Interviewer: The target is SAT2 from Flustrina: MEGFKIRKATKDDCSEILLMIKELAAFEEMPSDVVKISEETLIEDGFNSNPPFFHAAMADLDGVSVGYVVYYYCYSAFQGGQLLYLEDLYVKESYRGKGYGKKLLKYLMEEAMRQECVCMQWCVLNWNIKAIDFYKSLGAYDLTLKDNIHMYRLYQDTMKKLVA

The starting binder is a nanobody, numbered sequentially along its chain: QVQLQESGGGLVQAGGSLRLSCAASGRTDSIYGEAWFRQTPGKEREFVAAIDSDDDSTLYADSVKGRLTISRGNAKNTVSLQMNVLKPDDTAVYYCAANSGFFTPGKVYWGQGTQVTVSS

Structure prediction before any mutation:
Amino acid sequence: MEGFKIRKATKDDCSEILLMIKELAAFEEMPSDVVKISEETLIEDGFNSNPPFFHAAMADLDGVSVGYVVYYYCYSAFQGGQLLYLEDLYVKESYRGKGYGKKLLKYLMEEAMRQECVCMQWCVLNWNIKAIDFYKSLGAYDLTLKDNIHMYRLYQDTMKKLVA
Amino acid sequence: QVQLQESGGGLVQAGGSLRLSCAASGRTDSIYGEAWFRQTPGKEREFVAAIDSDDDSTLYADSVKGRLTISRGNAKNTVSLQMNVLKPDDTAVYYCAANSGFFTPGKVYWGQGTQVTVSS
């Protein structure tokens, strides 16, 4: 307990965040450059932009980074206010099973309440049995199952064609 | 880096059985769970079954419940898919997958696939 803390990230954390993003990221080896994110992009988007495109927090144990979160705020007219969207939550492999991920999640819930968010929203892989069981145990509402909503994405090349 | 290799595919008559195996190598201690998916030409990959790395809890697609069973294999770092009462509709390439993310989606590792063909 004493050596563990969660703090807001600074520009100086971006190299460590990038390393952990690469560990977390779901991608397969590809013949082209698949990784789009760089340390410079994280600094620009999270710390030099006004407003910042994302926020981040670090989990430290005895001065060593063991995990991170990346999140941002968006608006829901139906929920009547802003929400906190959790983009990434990751704990380094050698520090798993010690409750640090749950503490990061609690930190975000506290931040959401402090910012008067109406809810917190995120995604999970639909075959991640233990994570889903955990979220159900918290009383989280499964939007996909209960509301029958698909999440869609238009990639940049497609948008370029459509607006040309 | 995790590498996955499927084996055990082949040709079988309807009503028959096959056992697929997936061997993992590399940084396997980073994995939260493994799964089987399948794909027929012209369709998206379809979830089949998953097994949790912590307690071996399982999840099945409705289309395969009672016929297919995911389990840990006897060899280190292996996952098996026992396939019984096979139907022509089960014809597909079967892929093994492994997940490195817990709280939010992480890296999903994929094998190269093994063909299962079920003839009438």
């Amino acid at each position: 307990m004493e050596g563990f803390k969660i703090r807001k990230a600074t520009k100086d954390d971006c190299s460590e965040i990038l390393l952990m993003i690469k560990e977390l990221a779901a991608f397969e080896e590809m013949p082209s450059d698949v990784v789009k994110i760089s340390e410079e992009t994280l600094i620009e988007d999270g710390f030099n932009s006004n407003p910042p495109f994302f926020h981040a927090a670090m989990a430290d144990l005895d001065g060593v980074s063991v995990g991170y979160v990346v999140y941002y705020y968006c608006y829901s007219a139906f929920q009547g206010g802003q929400l906190l969207y959790l983009e990434d939550l990751y704990v380094k492999e050698s520090y798993r099973g010690k409750g640090y991920g749950k503490k990061l999640l609690k930190y975000l819930m506290e931040e959401a309440m402090r910012q008067e968010c109406v809810c917190m929203q995120w995604c999970v892989l639909n075959w991640n049995i233990k994570a889903i069981d955990f979220y159900k145990s918290l009383g989280a509402y499964d939007l996909t199952l209960k509301d029958n909503i698909h999440m869609y994405r238009l990639y940049q090349d497609t948008m370029k064609k459509l607006v040309a | 880096q995790v590498q996955l290799q499927e084996s055990g595919g082949g040709l079988v008559q309807a009503g028959g059985s096959l056992r697929l195996s997936c061997a993992a190598s590399g940084r396997t201690d980073s994995i939260y769970g493994e799964a089987w998916f399948r794909q027929t030409p012209g369709k998206e990959r379809e979830f089949v079954a998953a097994i949790d790395s912590d307690d071996d809890s399982t999840l099945y697609a409705d289309s395969v419940k009672g016929r297919l069973t995911i389990s840990r294999g006897n060899a280190k770092n292996t996952v098996s898919l026992q396939m019984n009462v096979l139907k022509p509709d089960d014809t597909a390439v079967y892929y093994c997958a492994a997940n490195s993310g817990f709280f939010t989606p992480g890296k999903v590792y994929w094998g190269q696939g093994t063909q299962v063909t079920v003839s009438s």

Where does it sit?

Designer: The structures and binding outcomes here are all predictions, with no measurements behind them. The binder's CDR3 loop lies across the target strands bearing Leu86 to Leu89 and reaches the neighboring helices. CDR1 faces target Glu93 and Arg96, while CDR2 faces Ile129 and Lys130. Framework and loop residues together surround target Trp127. Each step edits the template, meaning the best design so far.

Interviewer: What does Lys107 to Gly do in the binder's CDR3?

Designer: Predicted affinity increases, and the edit enters the template. The lysine rests against target Ala25 and makes backbone hydrogen bonds with Leu24 and Ala25. Glycine keeps only the Leu24 bond, while binder Leu59 gains contact with target Trp127. The loop may settle more easily without a side chain here.

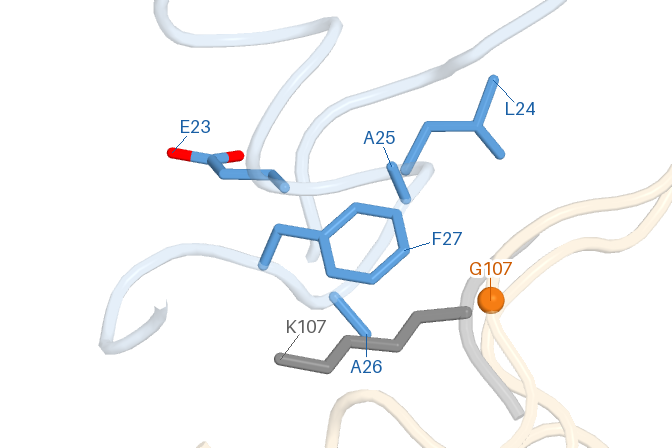
Binder Lys107 to Gly near target Leu24 and Ala25, with the old side chain gray, the new residue orange and target residues blue. These views use one predicted model apiece and draw its polar contacts as dashes; a bond that most other predictions lack is treated as absent in the text.

Interviewer: And Phe103 to Gly, in the same loop?

Designer: Computed binding goes down sharply, so Phe103 stays. Its ring lies among target Leu89, Gly101, Lys102, Phe134 and Tyr135, and its backbone hydrogen-bonds to Tyr135. The glycine variant cannot be placed reliably on the target, which suggests that the ring anchors the loop in this largely hydrophobic pocket.

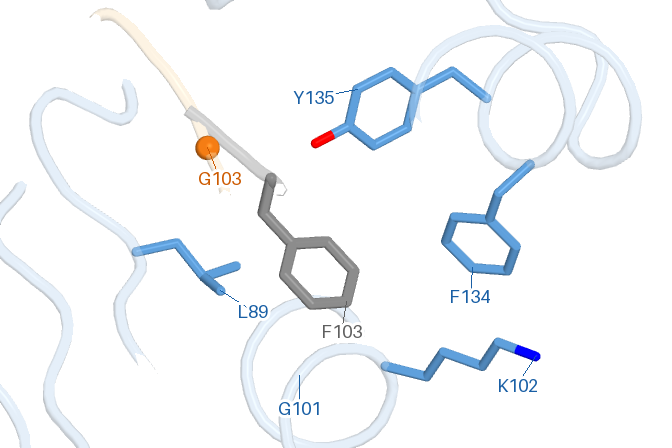
Binder Phe103 to Gly, with target Leu89, Phe134 and Tyr135.

Interviewer: What about Asp54 to Ser in CDR2?

Designer: Predicted binding is stronger, and Ser54 is carried forward. Both residues only graze target Lys130, so the local contacts don't explain the gain. Elsewhere, the backbone of binder Gln1 picks up a hydrogen bond to target Glu28.

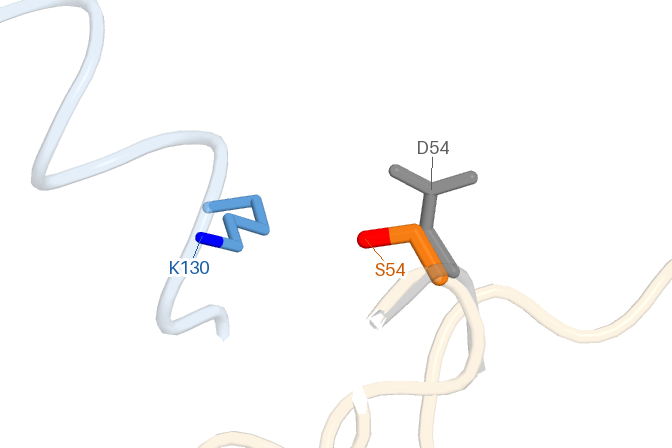
Binder Asp54 to Ser beside target Lys130.

Interviewer: How does its neighbor respond, with Asp55 to Phe?

Designer: Predicted affinity is lower, and the template keeps Asp55. The aspartate lies against target Lys130 and forms a salt bridge with it, whereas phenylalanine finds no stable partner. Binder Asp52 and Asp56 take up bridges to that lysine, and binder Gln1 loses its bond to target Glu28. The likely cost is trading a paired charge for a hydrophobic ring with no target surface to cover it.

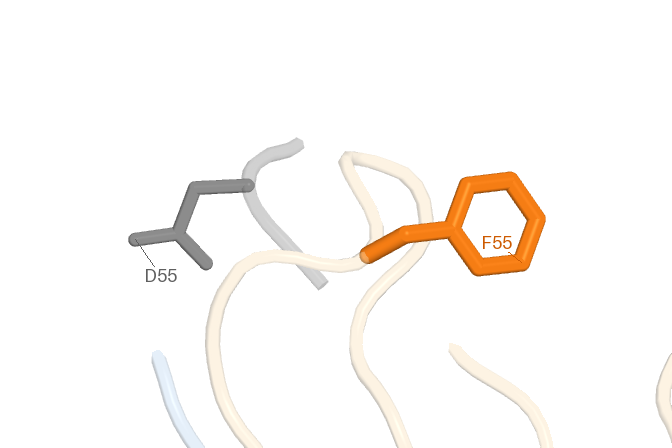
Binder Asp55 to Phe, with the old binder laid onto the new pose and no target residue near enough to draw.

Interviewer: What happens with binder Gly101 to Asn, in CDR3?

Designer: Computed binding goes up, and Asn101 joins the template. Glycine offers a backbone hydrogen bond to target Asn128. Asparagine instead touches target Leu24 and hydrogen-bonds to the Leu89 backbone, plausibly filling spare room while satisfying a polar group. The backbone of binder Ser100 also gains a bond to target Arg96, although binder Gln1 lets go of target Glu28.

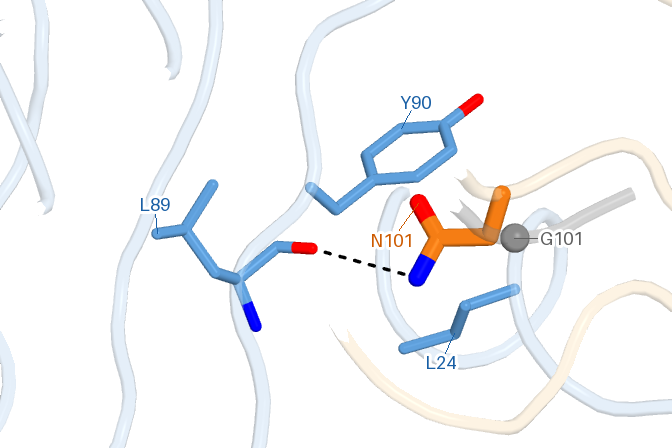
Binder Gly101 to Asn, with target Leu24, Leu89 and Tyr90.

Interviewer: And Pro105 to Ala, further along CDR3?

Designer: Predicted affinity is about the same, so Pro105 remains. Proline lies along target Cys123, Val124 and Leu125. Alanine loses Leu125 but gains a backbone hydrogen bond with Cys123, perhaps using the amide hydrogen that proline lacks. Nearby hydrogen bonds also rearrange, and the gains and losses appear to cancel.

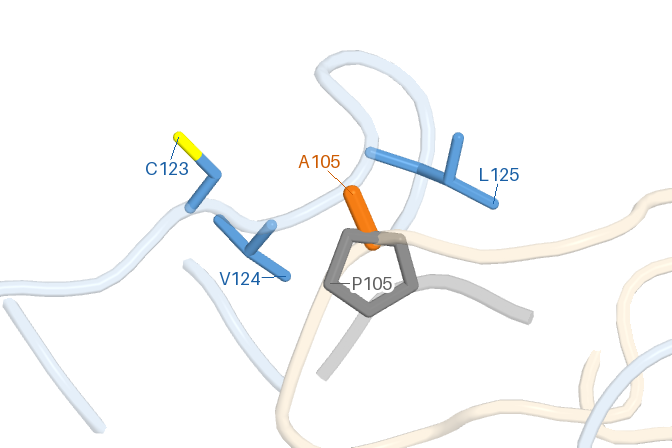
Binder Pro105 to Ala alongside target Cys123, Val124 and Leu125.

Interviewer: What does binder Phe103 to Trp give?

Designer: Computed binding hardly moves, and the template is unchanged. Tryptophan meets the same pocket residues as phenylalanine and keeps the backbone bond to target Tyr135. The pocket seems to accept a larger aromatic ring without rewarding it.

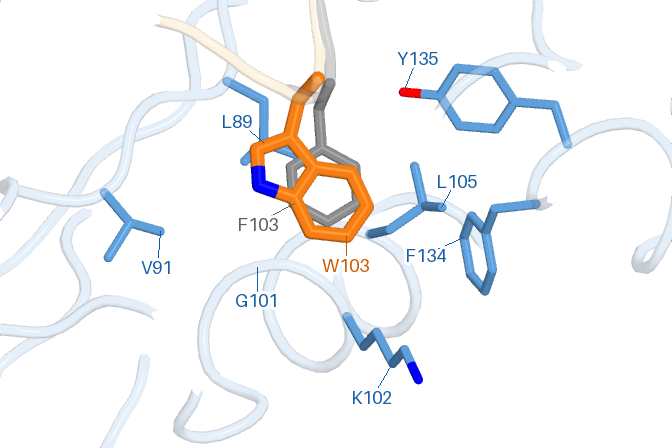
Binder Phe103 to Trp among target Leu89, Lys102, Phe134 and Tyr135.

Interviewer: How about Thr104 to Tyr, next to it?

Designer: Predicted binding is much weaker, so Thr104 stays. Threonine fits against target Leu86 and Asp88 and hydrogen-bonds to the Leu89 backbone. Tyrosine touches target Leu24, Glu87 and Asp88, giving up both Leu86 and that bond. Its hydroxyl probably sits too far out to do the job of threonine's.

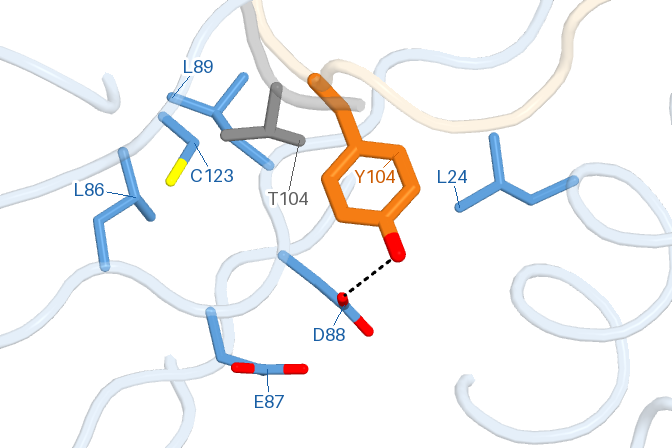
Binder Thr104 to Tyr, with target Leu24 and Leu86 through Leu89.

Interviewer: What follows from Phe102 to Ile, also in CDR3?

Designer: The edit is predicted to diminish binding greatly, and it is dropped. Phenylalanine covers target Lys130 and Ala131. Isoleucine keeps the backbone bond to target Asn128 but leaves that helix surface for Arg96, which loses its bond to binder Ser30. A branched side chain seems a poor substitute for a flat ring here, even though both are hydrophobic.

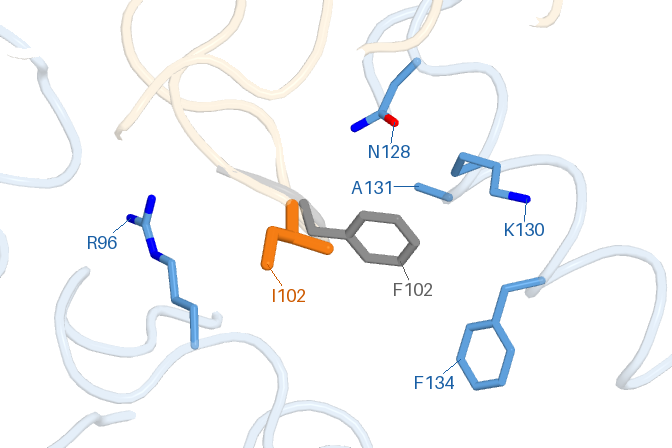
Binder Phe102 to Ile, with target Arg96, Asn128, Lys130 and Ala131.

Interviewer: And Tyr109 to His, at the end of CDR3?

Designer: Predicted affinity holds roughly level, so Tyr109 is retained. Tyrosine only brushes target Glu23, while histidine rests against Ala26 and Phe27. Binder Gly107, however, loses its backbone bond with target Leu24, which may offset the new packing.

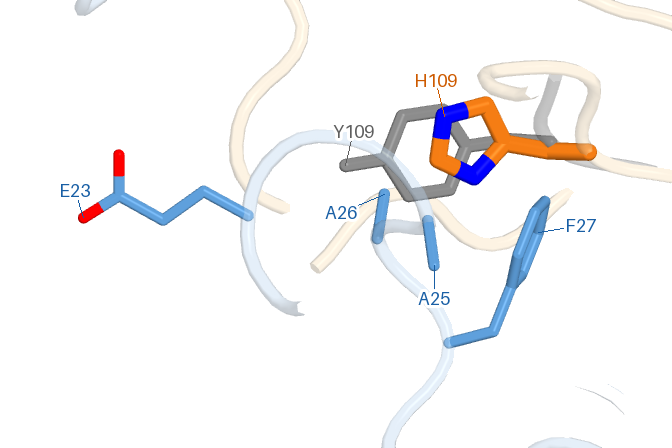
Binder Tyr109 to His near target Glu23, Ala26 and Phe27.

Interviewer: What does Ser100 to Ala do in that loop?

Designer: Computed binding is essentially unchanged, and the template keeps serine. The hydrogen bond to target Arg96 comes from the backbone, so alanine makes it too. Binder Arg27 and Tyr109 gain polar contacts with target Glu23, to no evident benefit.

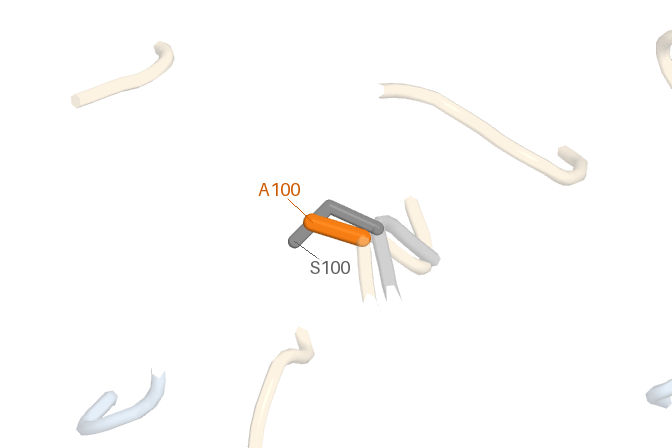
Binder Ser100 to Ala, with no target residue close enough to be shown.

Interviewer: How does binder Phe102 to Asn fare?

Designer: Predicted affinity decreases steeply, so Phe102 stays. The backbone bond to target Asn128 survives, but contact with Lys130 and Ala131 disappears again. Binder Phe103 also loses touch with target Lys102, and binder Leu59 with target Trp127. Together with the isoleucine step, this points to the ring's packing as what matters.

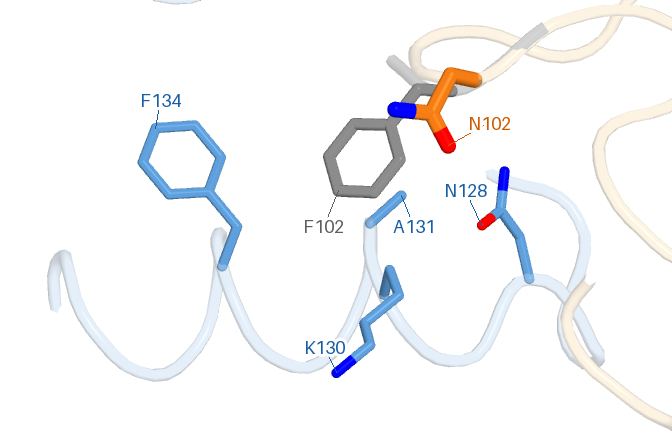
Binder Phe102 to Asn, with target Asn128, Lys130 and Ala131.

Interviewer: And binder Phe103 to Leu?

Designer: Predicted affinity is far lower, and the edit is set aside. Leucine keeps the backbone bond and most pocket contacts but misses target Lys102, while binder Leu59 slips off target Trp127. Since tryptophan is tolerated and glycine and leucine are not, the pocket probably needs the reach and flat face of an aromatic ring.

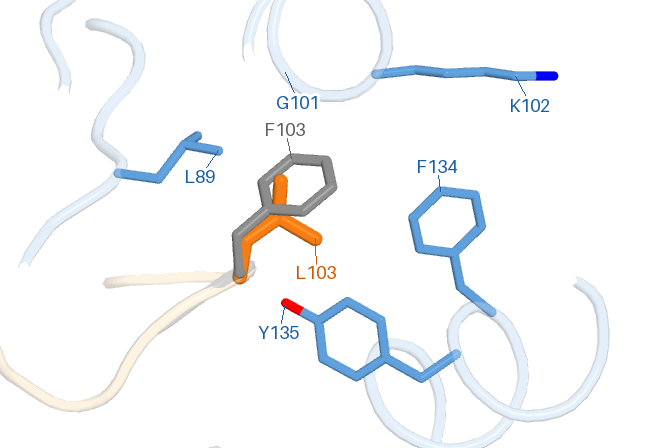
Binder Phe103 to Leu among target Leu89, Lys102, Phe134 and Tyr135.

Interviewer: What about binder Tyr109 to Arg?

Designer: There is little change in predicted binding, and the template stands. The faint contact with target Glu23 gives way to packing against Ala26, while binder Pro105 loses target Leu125. With tyrosine, histidine and arginine faring alike, this position looks peripheral.

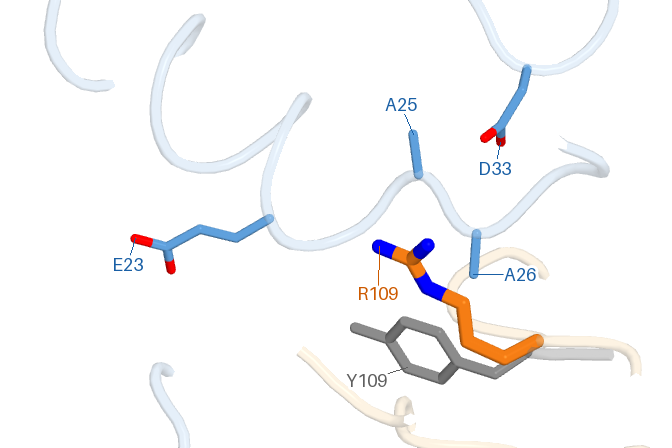
Binder Tyr109 to Arg near target Glu23, Ala26 and Asp33.

Interviewer: What happens with Leu59 to Tyr in CDR2?

Designer: Computed binding goes down, so Leu59 remains. Leucine spans target Trp127 and Ile129, but tyrosine touches only Ile129. Binder Ser57 also loses target Ile129, and binder Pro105 loses target Leu125. The longer, stiffer side chain may disturb the fit around this target loop.

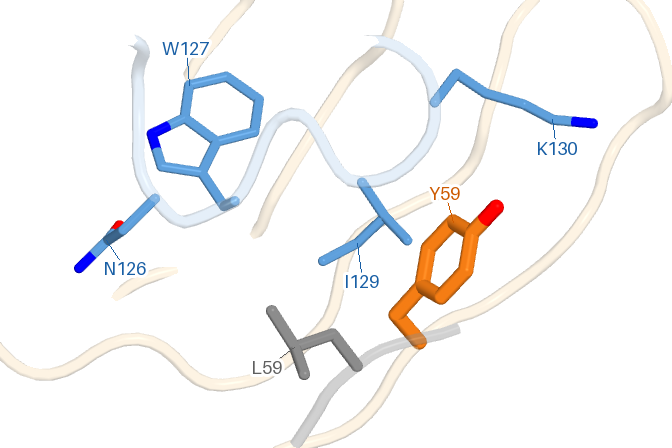
Binder Leu59 to Tyr beside target Trp127 and Ile129.

Interviewer: And Gly107 to Val in CDR3?

Designer: Predicted binding is weaker, and glycine stays. Valine preserves the backbone bond with target Leu24 and adds contact with Ala25 and Ala26. Both lysine and valine touch more of the target than glycine yet fare worse, so this spot may need glycine's small size or backbone freedom.

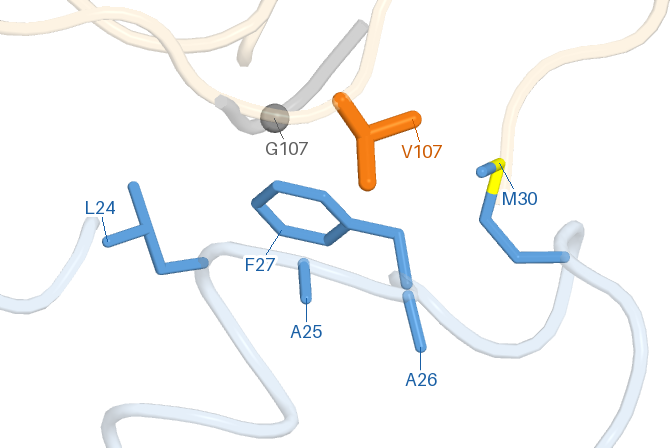
Binder Gly107 to Val, with target Leu24, Ala25 and Ala26.

Interviewer: Which design comes out best overall?

Designer: The template carrying Asp54 to Ser, Gly101 to Asn and Lys107 to Gly. Its predicted affinity is much higher than the starting binder's, and its interface is modelled with confidence.

Its sequence is: QVQLQESGGGLVQAGGSLRLSCAASGRTDSIYGEAWFRQTPGKEREFVAAIDSSDDSTLYADSVKGRLTISRGNAKNTVSLQMNVLKPDDTAVYYCAANSNFFTPGGVYWGQGTQVTVSS

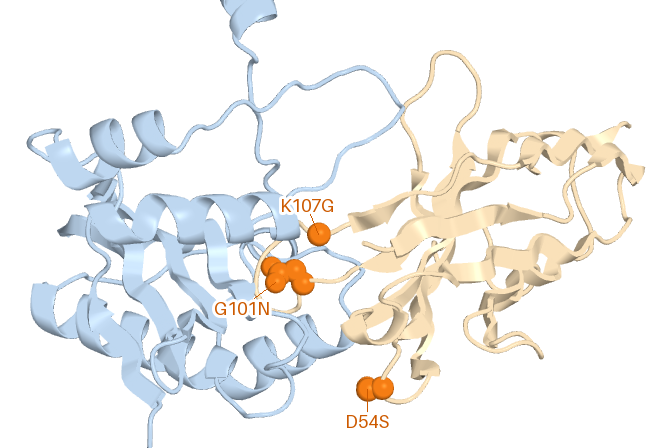
The whole final complex, with the target pale blue, the binder pale orange and the side chains that differ from the start as orange spheres.

Interviewer: So what does this target want from a binder?

Designer: The predictions favor an interface built on binder positions 102 to 104. That means phenylalanine at 102 over target Lys130 and Ala131, phenylalanine or tryptophan at 103 in the pocket by target Phe134 and Tyr135, and a compact threonine at 104 bonding to the backbone of target Leu89. Asparagine at binder 101 bonds to that same residue's backbone, and glycine is preferred at 107.

In CDR2, they favor Asp55 paired with target Lys130, Leu59 against target Trp127 and Ile129, and serine over aspartate at 54. The framework contacts around target Trp127 and the CDR1 contacts with Glu93 and Arg96 largely persist, but no edit tests their worth. Binder positions 100, 105 and 109 tolerate the substitutions tried.

The predictions argue against removing the aromatic ring at binder 102 or 103, putting a bulky ring at 55, 59 or 104, or adding a side chain at 107 just to gain contact.